# A minibinder against a DUF3846 domain-containing protein

A threonine on one of the target's strands sits at the heart of this site, where two binder strands meet it with backbone hydrogen bonds and a binder tryptophan rests against it. The target is a DUF3846 domain-containing protein from Eubacteriales, and its partner is an 86-residue minibinder. All structures and binding outcomes described here are computed predictions, and none comes from an experiment.

Target sequence: MKVLIVEPGYSPYEADIENTPTALTAILESEQYTAAFPFDNTVIAAVYGGDAEKPYNRTLGSIGLVQGRFIVCGSRRGRFVGLTREQAQRYSRRLHFPEKFEERDGRLYSLPCDPKIKPKDERLGDPGRFSFFER

Starting binder sequence: QETVNLTPKEAKKVVKVIKKRDPGFQGPGPIDPEKLGLTKKDIDSLPPEVKKLVEKALKAKQLLWFTMNKDGKLVVIPRPKPVDNQ

Predicted complex (target, then binder):
């Protein structure tokens, strides 16, 4: 399924991933994941591990602070589904600017900052290309 | 924080109970027991370890995170509500 991978300090990138608990936990680098709908719809989900030791990533609506890598995917009838091209473009733009976090007086503040772009050779997943000798 | 690992049978039962109050719930997802509106009958029908977590979360005003592990098993973890520091 086509998803967005969102990492601290980076603009989102597209990846094609397996829709399995094993693949999702491996991508998230977490023992487990949960999901929510932080974009004021039930069509686009954020999938994340909730690990408190990981770097601050984004502030997402109803979730609040998300730490570490998270996944943006479609959702239909309680199943994760791939993003359409239009959805991937829309949410790439919405999440384009990462956030830089600062703690002051026991409160957490964030501001948008300039994105880094994940190099293609460091991206997770590789859409539609399989070869034993091309890896 | 203590975690509760659910068997597949227990997971199906818990998801069914929660779906009575949140029809969109499919397994993984944060749940606020205060907002969900579970009845005493609903709570009493939960597996004993989950019932204890729900009762504790209601008293402590916590969330319950229903998570999926790498083996595809549903796990329940208590979490603070995100209203701290406001």
């Amino acid at each position: 399924m086509k998803v967005l991978i969102v990492e601290p300090g980076y603009s989102p990138y597209e990846a094609d991933i397996e829709n399995t608990p094993t693949a999702l936990t491996a991508i998230l680098e977490s023992e487990q994941y949960t999901a929510a709908f932080p974009f004021d719809n039930t069509v686009i989900a954020a999938v994340y591990g909730g690990d408190a030791e990981k770097p601050y990533n984004r502030t997402l609506g109803s979730i609040g602070l998300v730490q570490g890598r998270f996944i943006v995917c479609g959702s239909r009838r309680g199943r994760f589904v791939g993003l359409t091209r239009e959805q991937a473009q829309r949410y790439s733009r919405r999440l384009h600017f990462p956030e830089k976090f600062e703690e002051r007086d026991g409160r957490l503040y964030s501001l948008p900052c300039d994105p880094k772009i994940k190099p293609k050779d460091e991206r997770l997943g590789d859409p539609g290309r399989f070869s034993f000798f091309e890896r | 924080q203590e975690t509760v690992n659910l068997t597949p049978k227990e997971a199906k039962k818990v998801v069914k109970v929660i779906k009575k109050r949140d029809p969109g719930f499919q397994g993984p997802g944060p749940i606020d027991p205060e907002k969900l509106g579970l009845t005493k009958k609903d709570i009493d029908s939960l597996p004993p370890e989950v019932k204890k977590l729900v009762e504790k979360a209601l008293k402590a005003k916590q969330l319950l995170w229903f998570t999926m592990n790498k083996d595809g098993k549903l796990v329940v973890i208590p979490r603070p509500k995100p209203v701290d520091n406001q």

That threonine is target Thr34, and its hydrogen bonds come from binder Gly29 in the first strand and Phe66 in the second. The second strand also runs past target Gln32 and Tyr33, then ends in a loop beside the target helix bearing Pro21, Thr22 and Thr25. Each candidate changes the binder and is compared with its parent, the best design up to that point.

## The binder strands and the loop beside the helix

The change P30E, in the first strand, is predicted to be harmless but brings no gain, so the parent stays. Proline only grazes target Thr34, Ala35 and Tyr48, and glutamate does the same while also brushing Ser62. Elsewhere, binder Arg79 loses its hydrogen bond to the backbone of target Gly50, at no evident net cost.

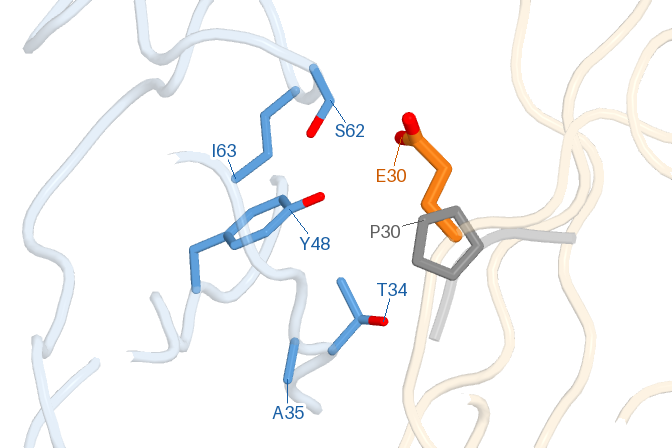
P30E beside target Thr34, Ala35, Tyr48, Ser62 and Ile63, with the old side chain gray, the new one orange and target residues blue. Only one of the repeated predictions is pictured each time, with dashes for its possible hydrogen bonds; only those that persist from model to model count as bonds in the text.

With K70H, in the loop after the second strand, predicted affinity is lower. The backbone of Lys70 hydrogen-bonds to target Thr22, and the residue lies against Thr25. The candidate cannot be placed reliably, but a short, rigid ring may follow the helix surface less easily than lysine's flexible chain.

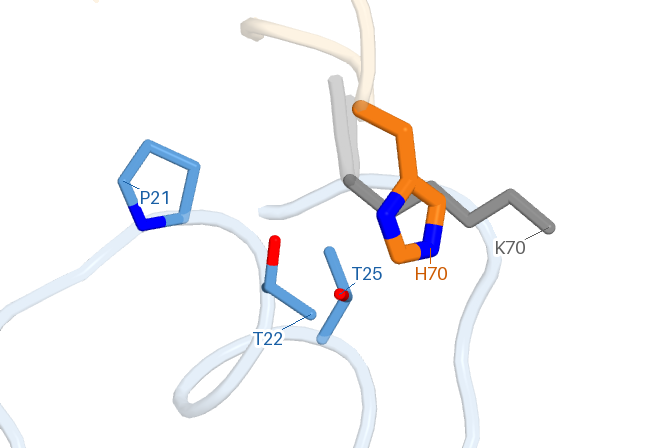
K70H beside target Pro21, Thr22 and Thr25.

F66V, in the second strand, is predicted to strengthen binding greatly, and this candidate becomes the parent. Valine keeps the backbone hydrogen bond to target Thr34, and the differences appear around it. Binder Trp65 gains packing against target Gly49, and binder Ile77 against target Gln32. Binder Thr67 gives up its hydrogen bond to Gln32 and settles against target Tyr33. The benefit is probably indirect: a smaller, beta-branched residue suits a strand and may let its neighbours seat better.

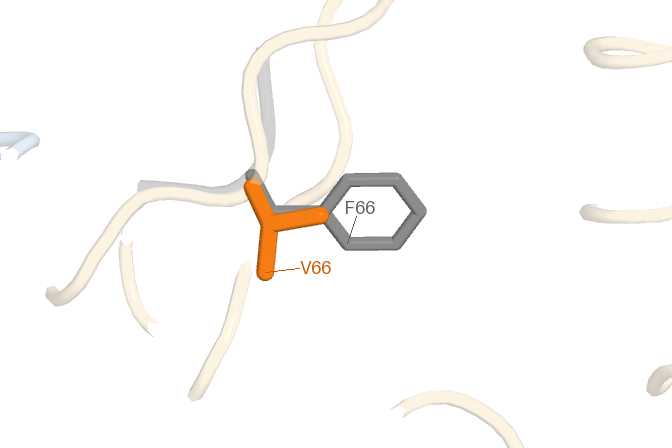
F66V, with no target residue near enough to be drawn.

On this new parent, P30W is predicted to be very harmful. Pro30 lightly touches target Thr34, Ala35, Ala36 and Tyr48, whereas the tryptophan candidate has no dependable binding geometry. Light contact evidently need not mean that there is room for an indole ring.

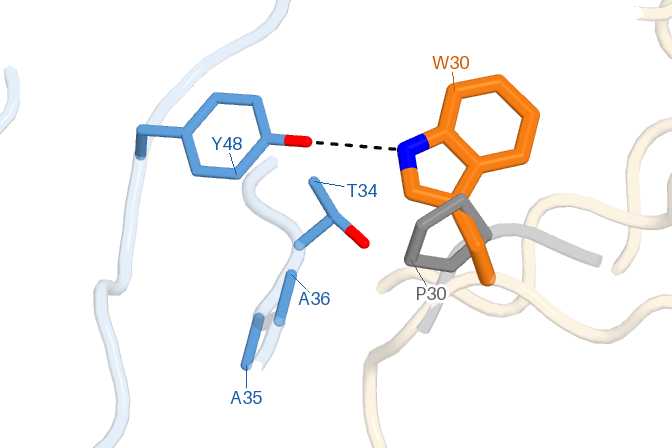
P30W among target Thr34, Ala35, Ala36 and Tyr48.

With W65G, the modelled interface deteriorates sharply. From the second strand, Trp65 spreads over target Thr34, Tyr48, Gly49 and Gly50. The candidate's contacts are uncertain, but glycine has no side chain to cover this patch and may also loosen the strand.

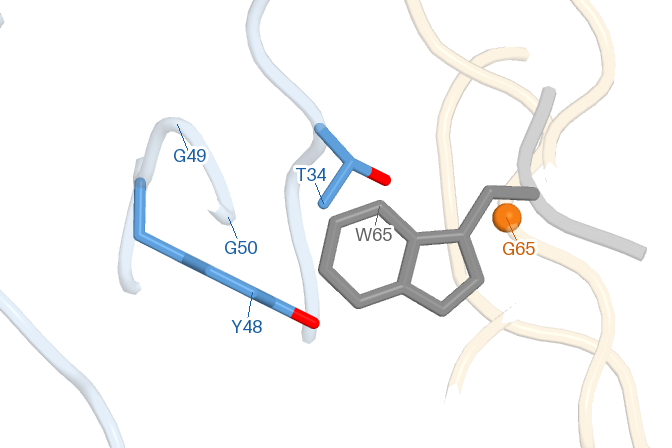
W65G with target Thr34, Tyr48, Gly49 and Gly50.

The candidate P30E+M68Y is predicted to bind far more weakly. In the parent, Met68 of the second strand nestles against target Pro21 and Tyr33 and pairs its backbone with that of Tyr33. No reliable complex emerges for the candidate. Because P30E is tolerated in the starting design, suspicion falls on the tyrosine, although this pair alone cannot separate the two.

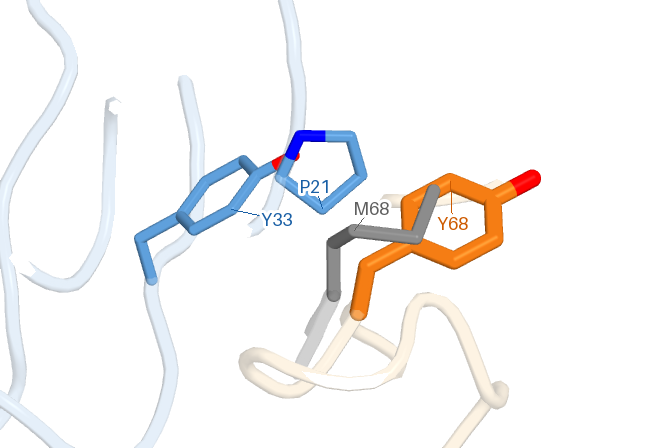
M68Y beside target Pro21 and Tyr33.

G29Y+N69I changes both the first and second strands, and predicted affinity is much lower. Gly29 supplies a backbone hydrogen bond to target Thr34, while Asn69 skims target Pro21, Thr25, Glu31 and Gln32. Tyrosine could crowd the close approach that glycine allows, or isoleucine could suit the largely polar surroundings poorly. With the binding geometry unresolved, neither can be singled out.

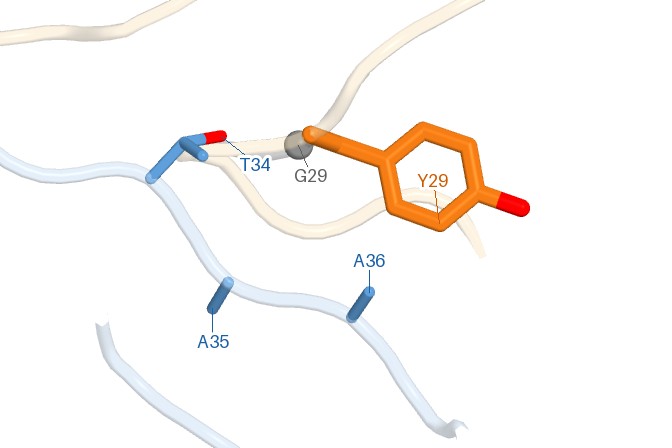
G29Y alongside target Thr34, Ala35 and Ala36.

## The flanks of the site

R79I, in the third strand, is predicted to weaken binding severely. Arg79 rests on target Gly50 and hydrogen-bonds to its backbone. Isoleucine has neither the reach nor a side-chain donor, and the candidate finds no convincing placement. Since P30E loses that same bond without penalty, lost packing or charge, or a disturbed strand, may matter more than the bond itself.

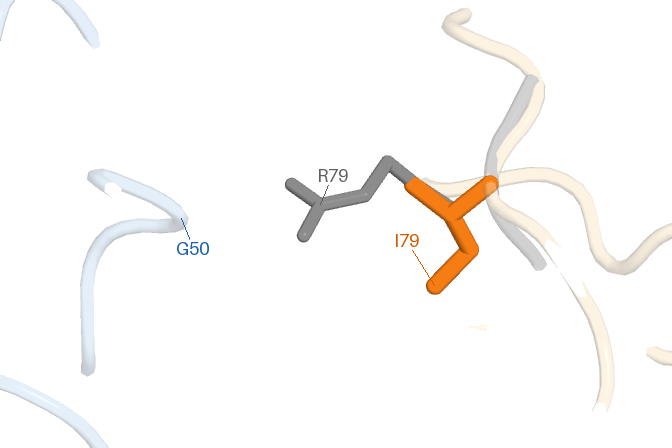
R79I beside target Gly50.

Together, Q26N+P30F are predicted to be strongly harmful. The loop residue Gln26 lies against target Gly78 and hydrogen-bonds to its backbone, while the candidate's contacts cannot be established. Asparagine carries the same amide on a shorter stem and may fall short, and phenylalanine may crowd position 30 as tryptophan seems to. Either could account for the result.

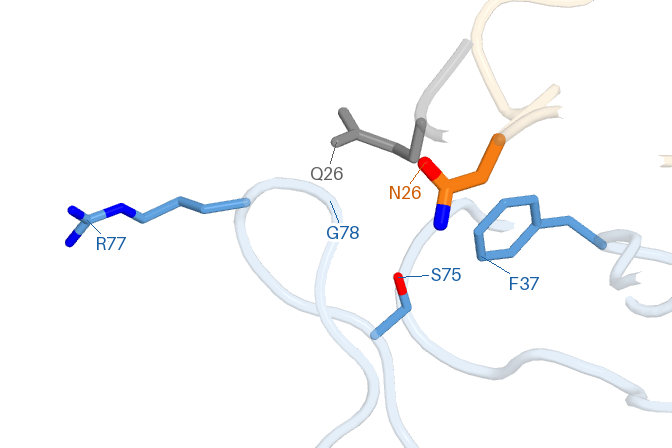
Q26N near target Phe37, Ser75, Arg77 and Gly78.

For N69E, in the second strand, predicted affinity is far lower. Asn69 makes only glancing contacts and the glutamate candidate is not placed with confidence, so contacts explain little here. One possibility is that the new carboxylate is repelled by nearby target Glu31.

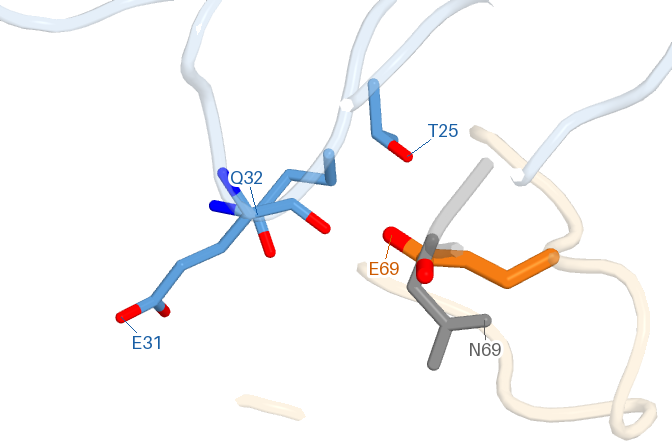
N69E near target Thr25, Glu31 and Gln32.

The modelled interface deteriorates greatly with K70T+Q86M. Lys70 holds the target helix at Thr22 and Thr25, whereas Gln86, at the binder's C-terminus, scarcely reaches target Arg107 and Leu108. The new arrangement is uncertain. Losing the long lysine is the likelier cause, given K70H, but the two changes are not separated.

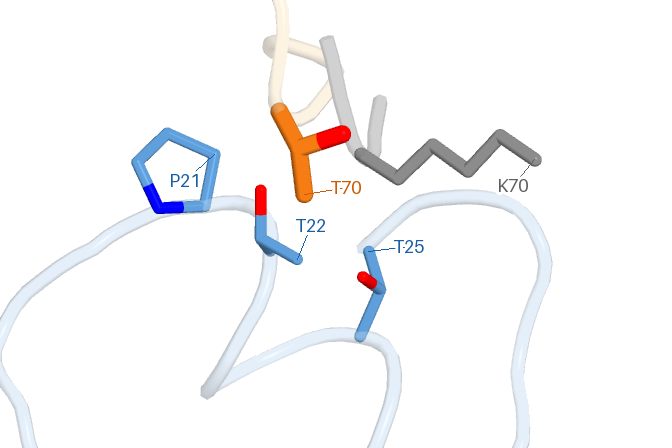
K70T with target Pro21, Thr22 and Thr25.

## Around the target strand from Gln32 to Ala36

P30G is predicted to make binding much weaker. Proline's light contacts with target Thr34, Ala35, Ala36 and Tyr48 hardly explain so large a loss, and the glycine candidate yields no trustworthy complex. As glutamate is tolerated on the earlier parent, the position may accept a moderate side chain, with glycine too flexible and tryptophan too bulky.

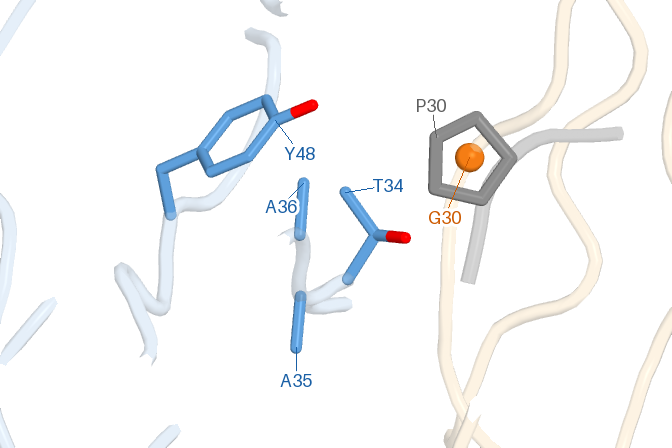
P30G beside target Thr34, Ala35, Ala36 and Tyr48.

On its own, M68Y is predicted to be highly harmful, enough to account for the result of P30E+M68Y. Methionine can bend to fit against the rings of target Pro21 and Tyr33. The candidate's placement is again unresolved, but a rigid phenol probably fits poorly there and could disrupt the backbone pairing with Tyr33.

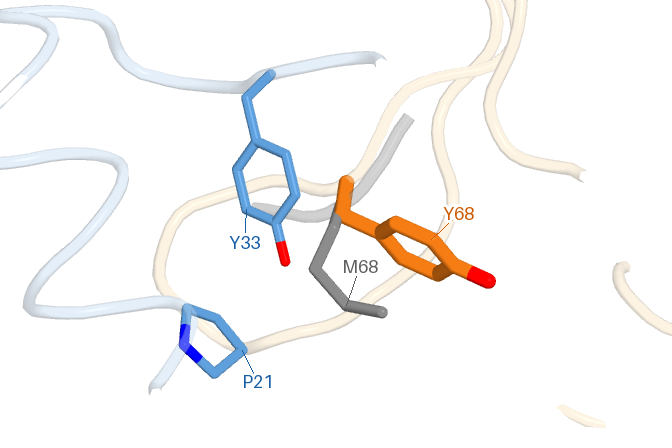
M68Y with target Pro21 and Tyr33.

The candidate carrying P28H, in the loop before the first strand, is predicted to bind much more weakly. Pro28 sits against target Tyr33 and Thr34, and no dependable contacts can be assigned to histidine. Its flat, polar ring may be a poor substitute for aliphatic packing on the tyrosine.

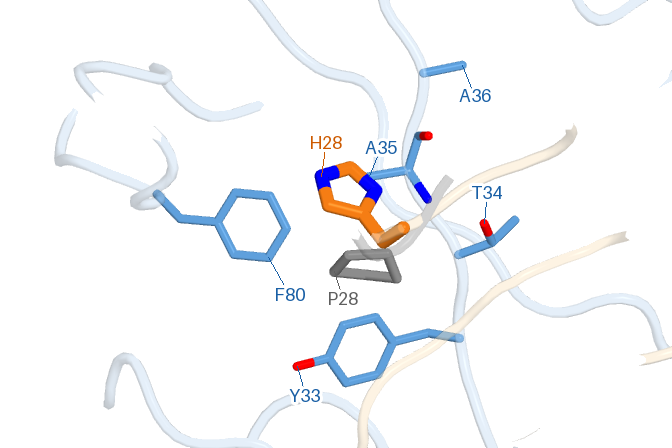
P28H near target Tyr33, Thr34, Ala35, Ala36 and Phe80.

With K70D, predicted affinity is far lower. Lysine's backbone bonds to target Thr22 and its packing on Thr25 give way to an ill-defined complex. Aspartate could in principle make the same backbone bonds, which points to the side chain. Like histidine and threonine it lacks lysine's length and full positive charge, and it may also repel target Glu31.

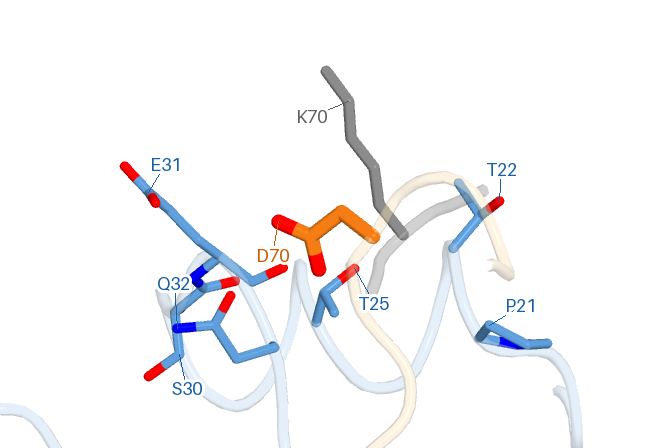
K70D near target Pro21, Thr22, Thr25 and Glu31.

## The chain ends and the aromatic contacts

T3K, in the N-terminal loop, is predicted to be helpful and joins F66V in the parent. Threonine has no consistent contact with the target, whereas lysine forms a salt bridge with target Glu31. Its length and positive charge appear to bring an idle part of the binder into the interface.

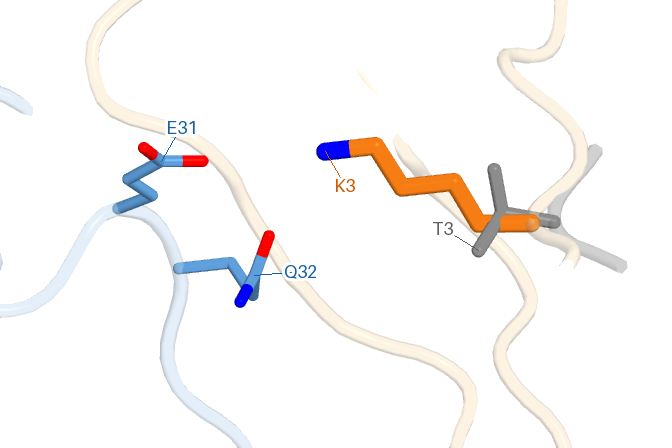
T3K beside target Glu31 and Gln32.

W65T is predicted to weaken binding greatly. Trp65 still covers target Thr34, Tyr48, Gly49 and Gly50 in this parent, and the threonine candidate has no clear binding mode. Threonine, unlike glycine, is comfortable in a strand, so the shared outcome suggests that the broad indole surface is what matters.

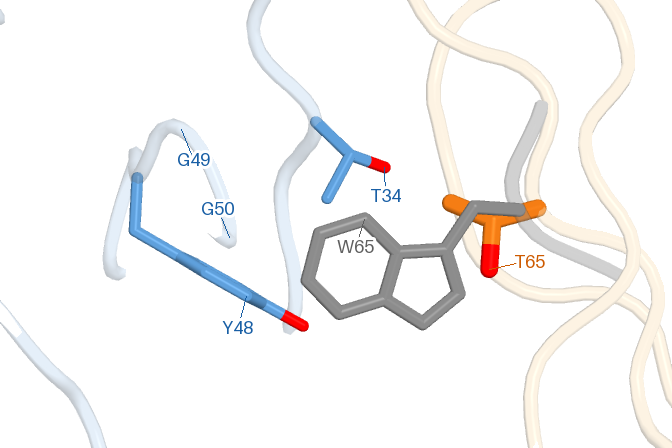
W65T beside target Thr34, Tyr48, Gly49 and Gly50.

With P28L+Q86V, the modelled interface improves, and both changes are kept. Leu28 retains proline's packing against target Tyr33, though not against Thr34, and binder Gln26 gains packing on target Phe37. Val86 just brushes target Leu108, where Gln86 has no lasting contact in this parent. Leucine, unlike histidine, preserves an aliphatic surface and may let the loop settle differently, but the gain cannot be assigned to either change alone.

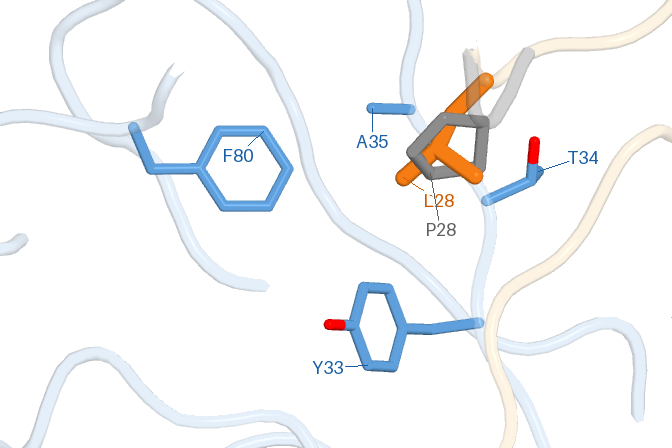
P28L near target Tyr33, Thr34, Ala35 and Phe80.

## The interface as a whole

The best design overall carries T3K+P28L+F66V+Q86V. It is predicted to bind far more tightly than the starting design, and its interface is modelled with confidence.

Final binder sequence: QEKVNLTPKEAKKVVKVIKKRDPGFQGLGPIDPEKLGLTKKDIDSLPPEVKKLVEKALKAKQLLWVTMNKDGKLVVIPRPKPVDNV

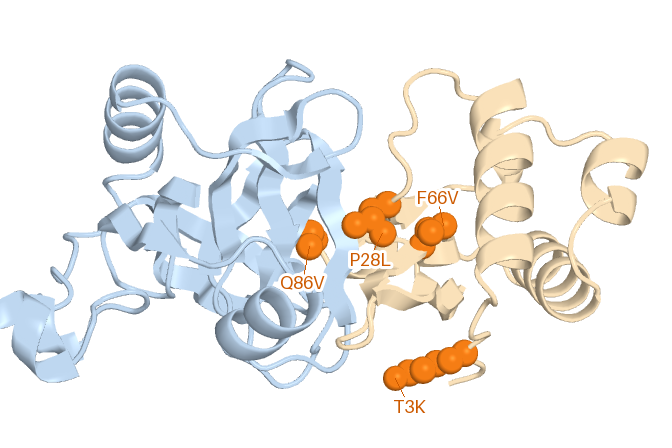
The whole final complex, with the target pale blue, the binder pale orange and the side chains that differ from the start as orange spheres.

The predictions favor a binder anchored through its backbone, with Gly29 and Val66 bonded to target Thr34, Met68 to target Tyr33, and Lys70 to target Thr22. On that frame they favor a broad aromatic side chain at binder position 65, a flexible hydrophobic one at 68, and long, positively charged ones at 70 and 79. Valine is preferred to phenylalanine at 66, apparently because it helps other residues pack. At the edges, the preferred design has a lysine at 3 to meet target Glu31, a glutamine at 26 to reach target Phe37 and Gly78, and an aliphatic residue at 28 against target Tyr33.

The same predictions argue against shrinking Trp65, shortening Lys70 or Arg79, and placing acidic residues at 69 or 70, close to target Glu31. They also disfavor tyrosine at 68, histidine at 28, and either glycine or tryptophan at 30. Keeping Gly29 and Gln26 looks prudent, although the evidence for both comes only from paired changes.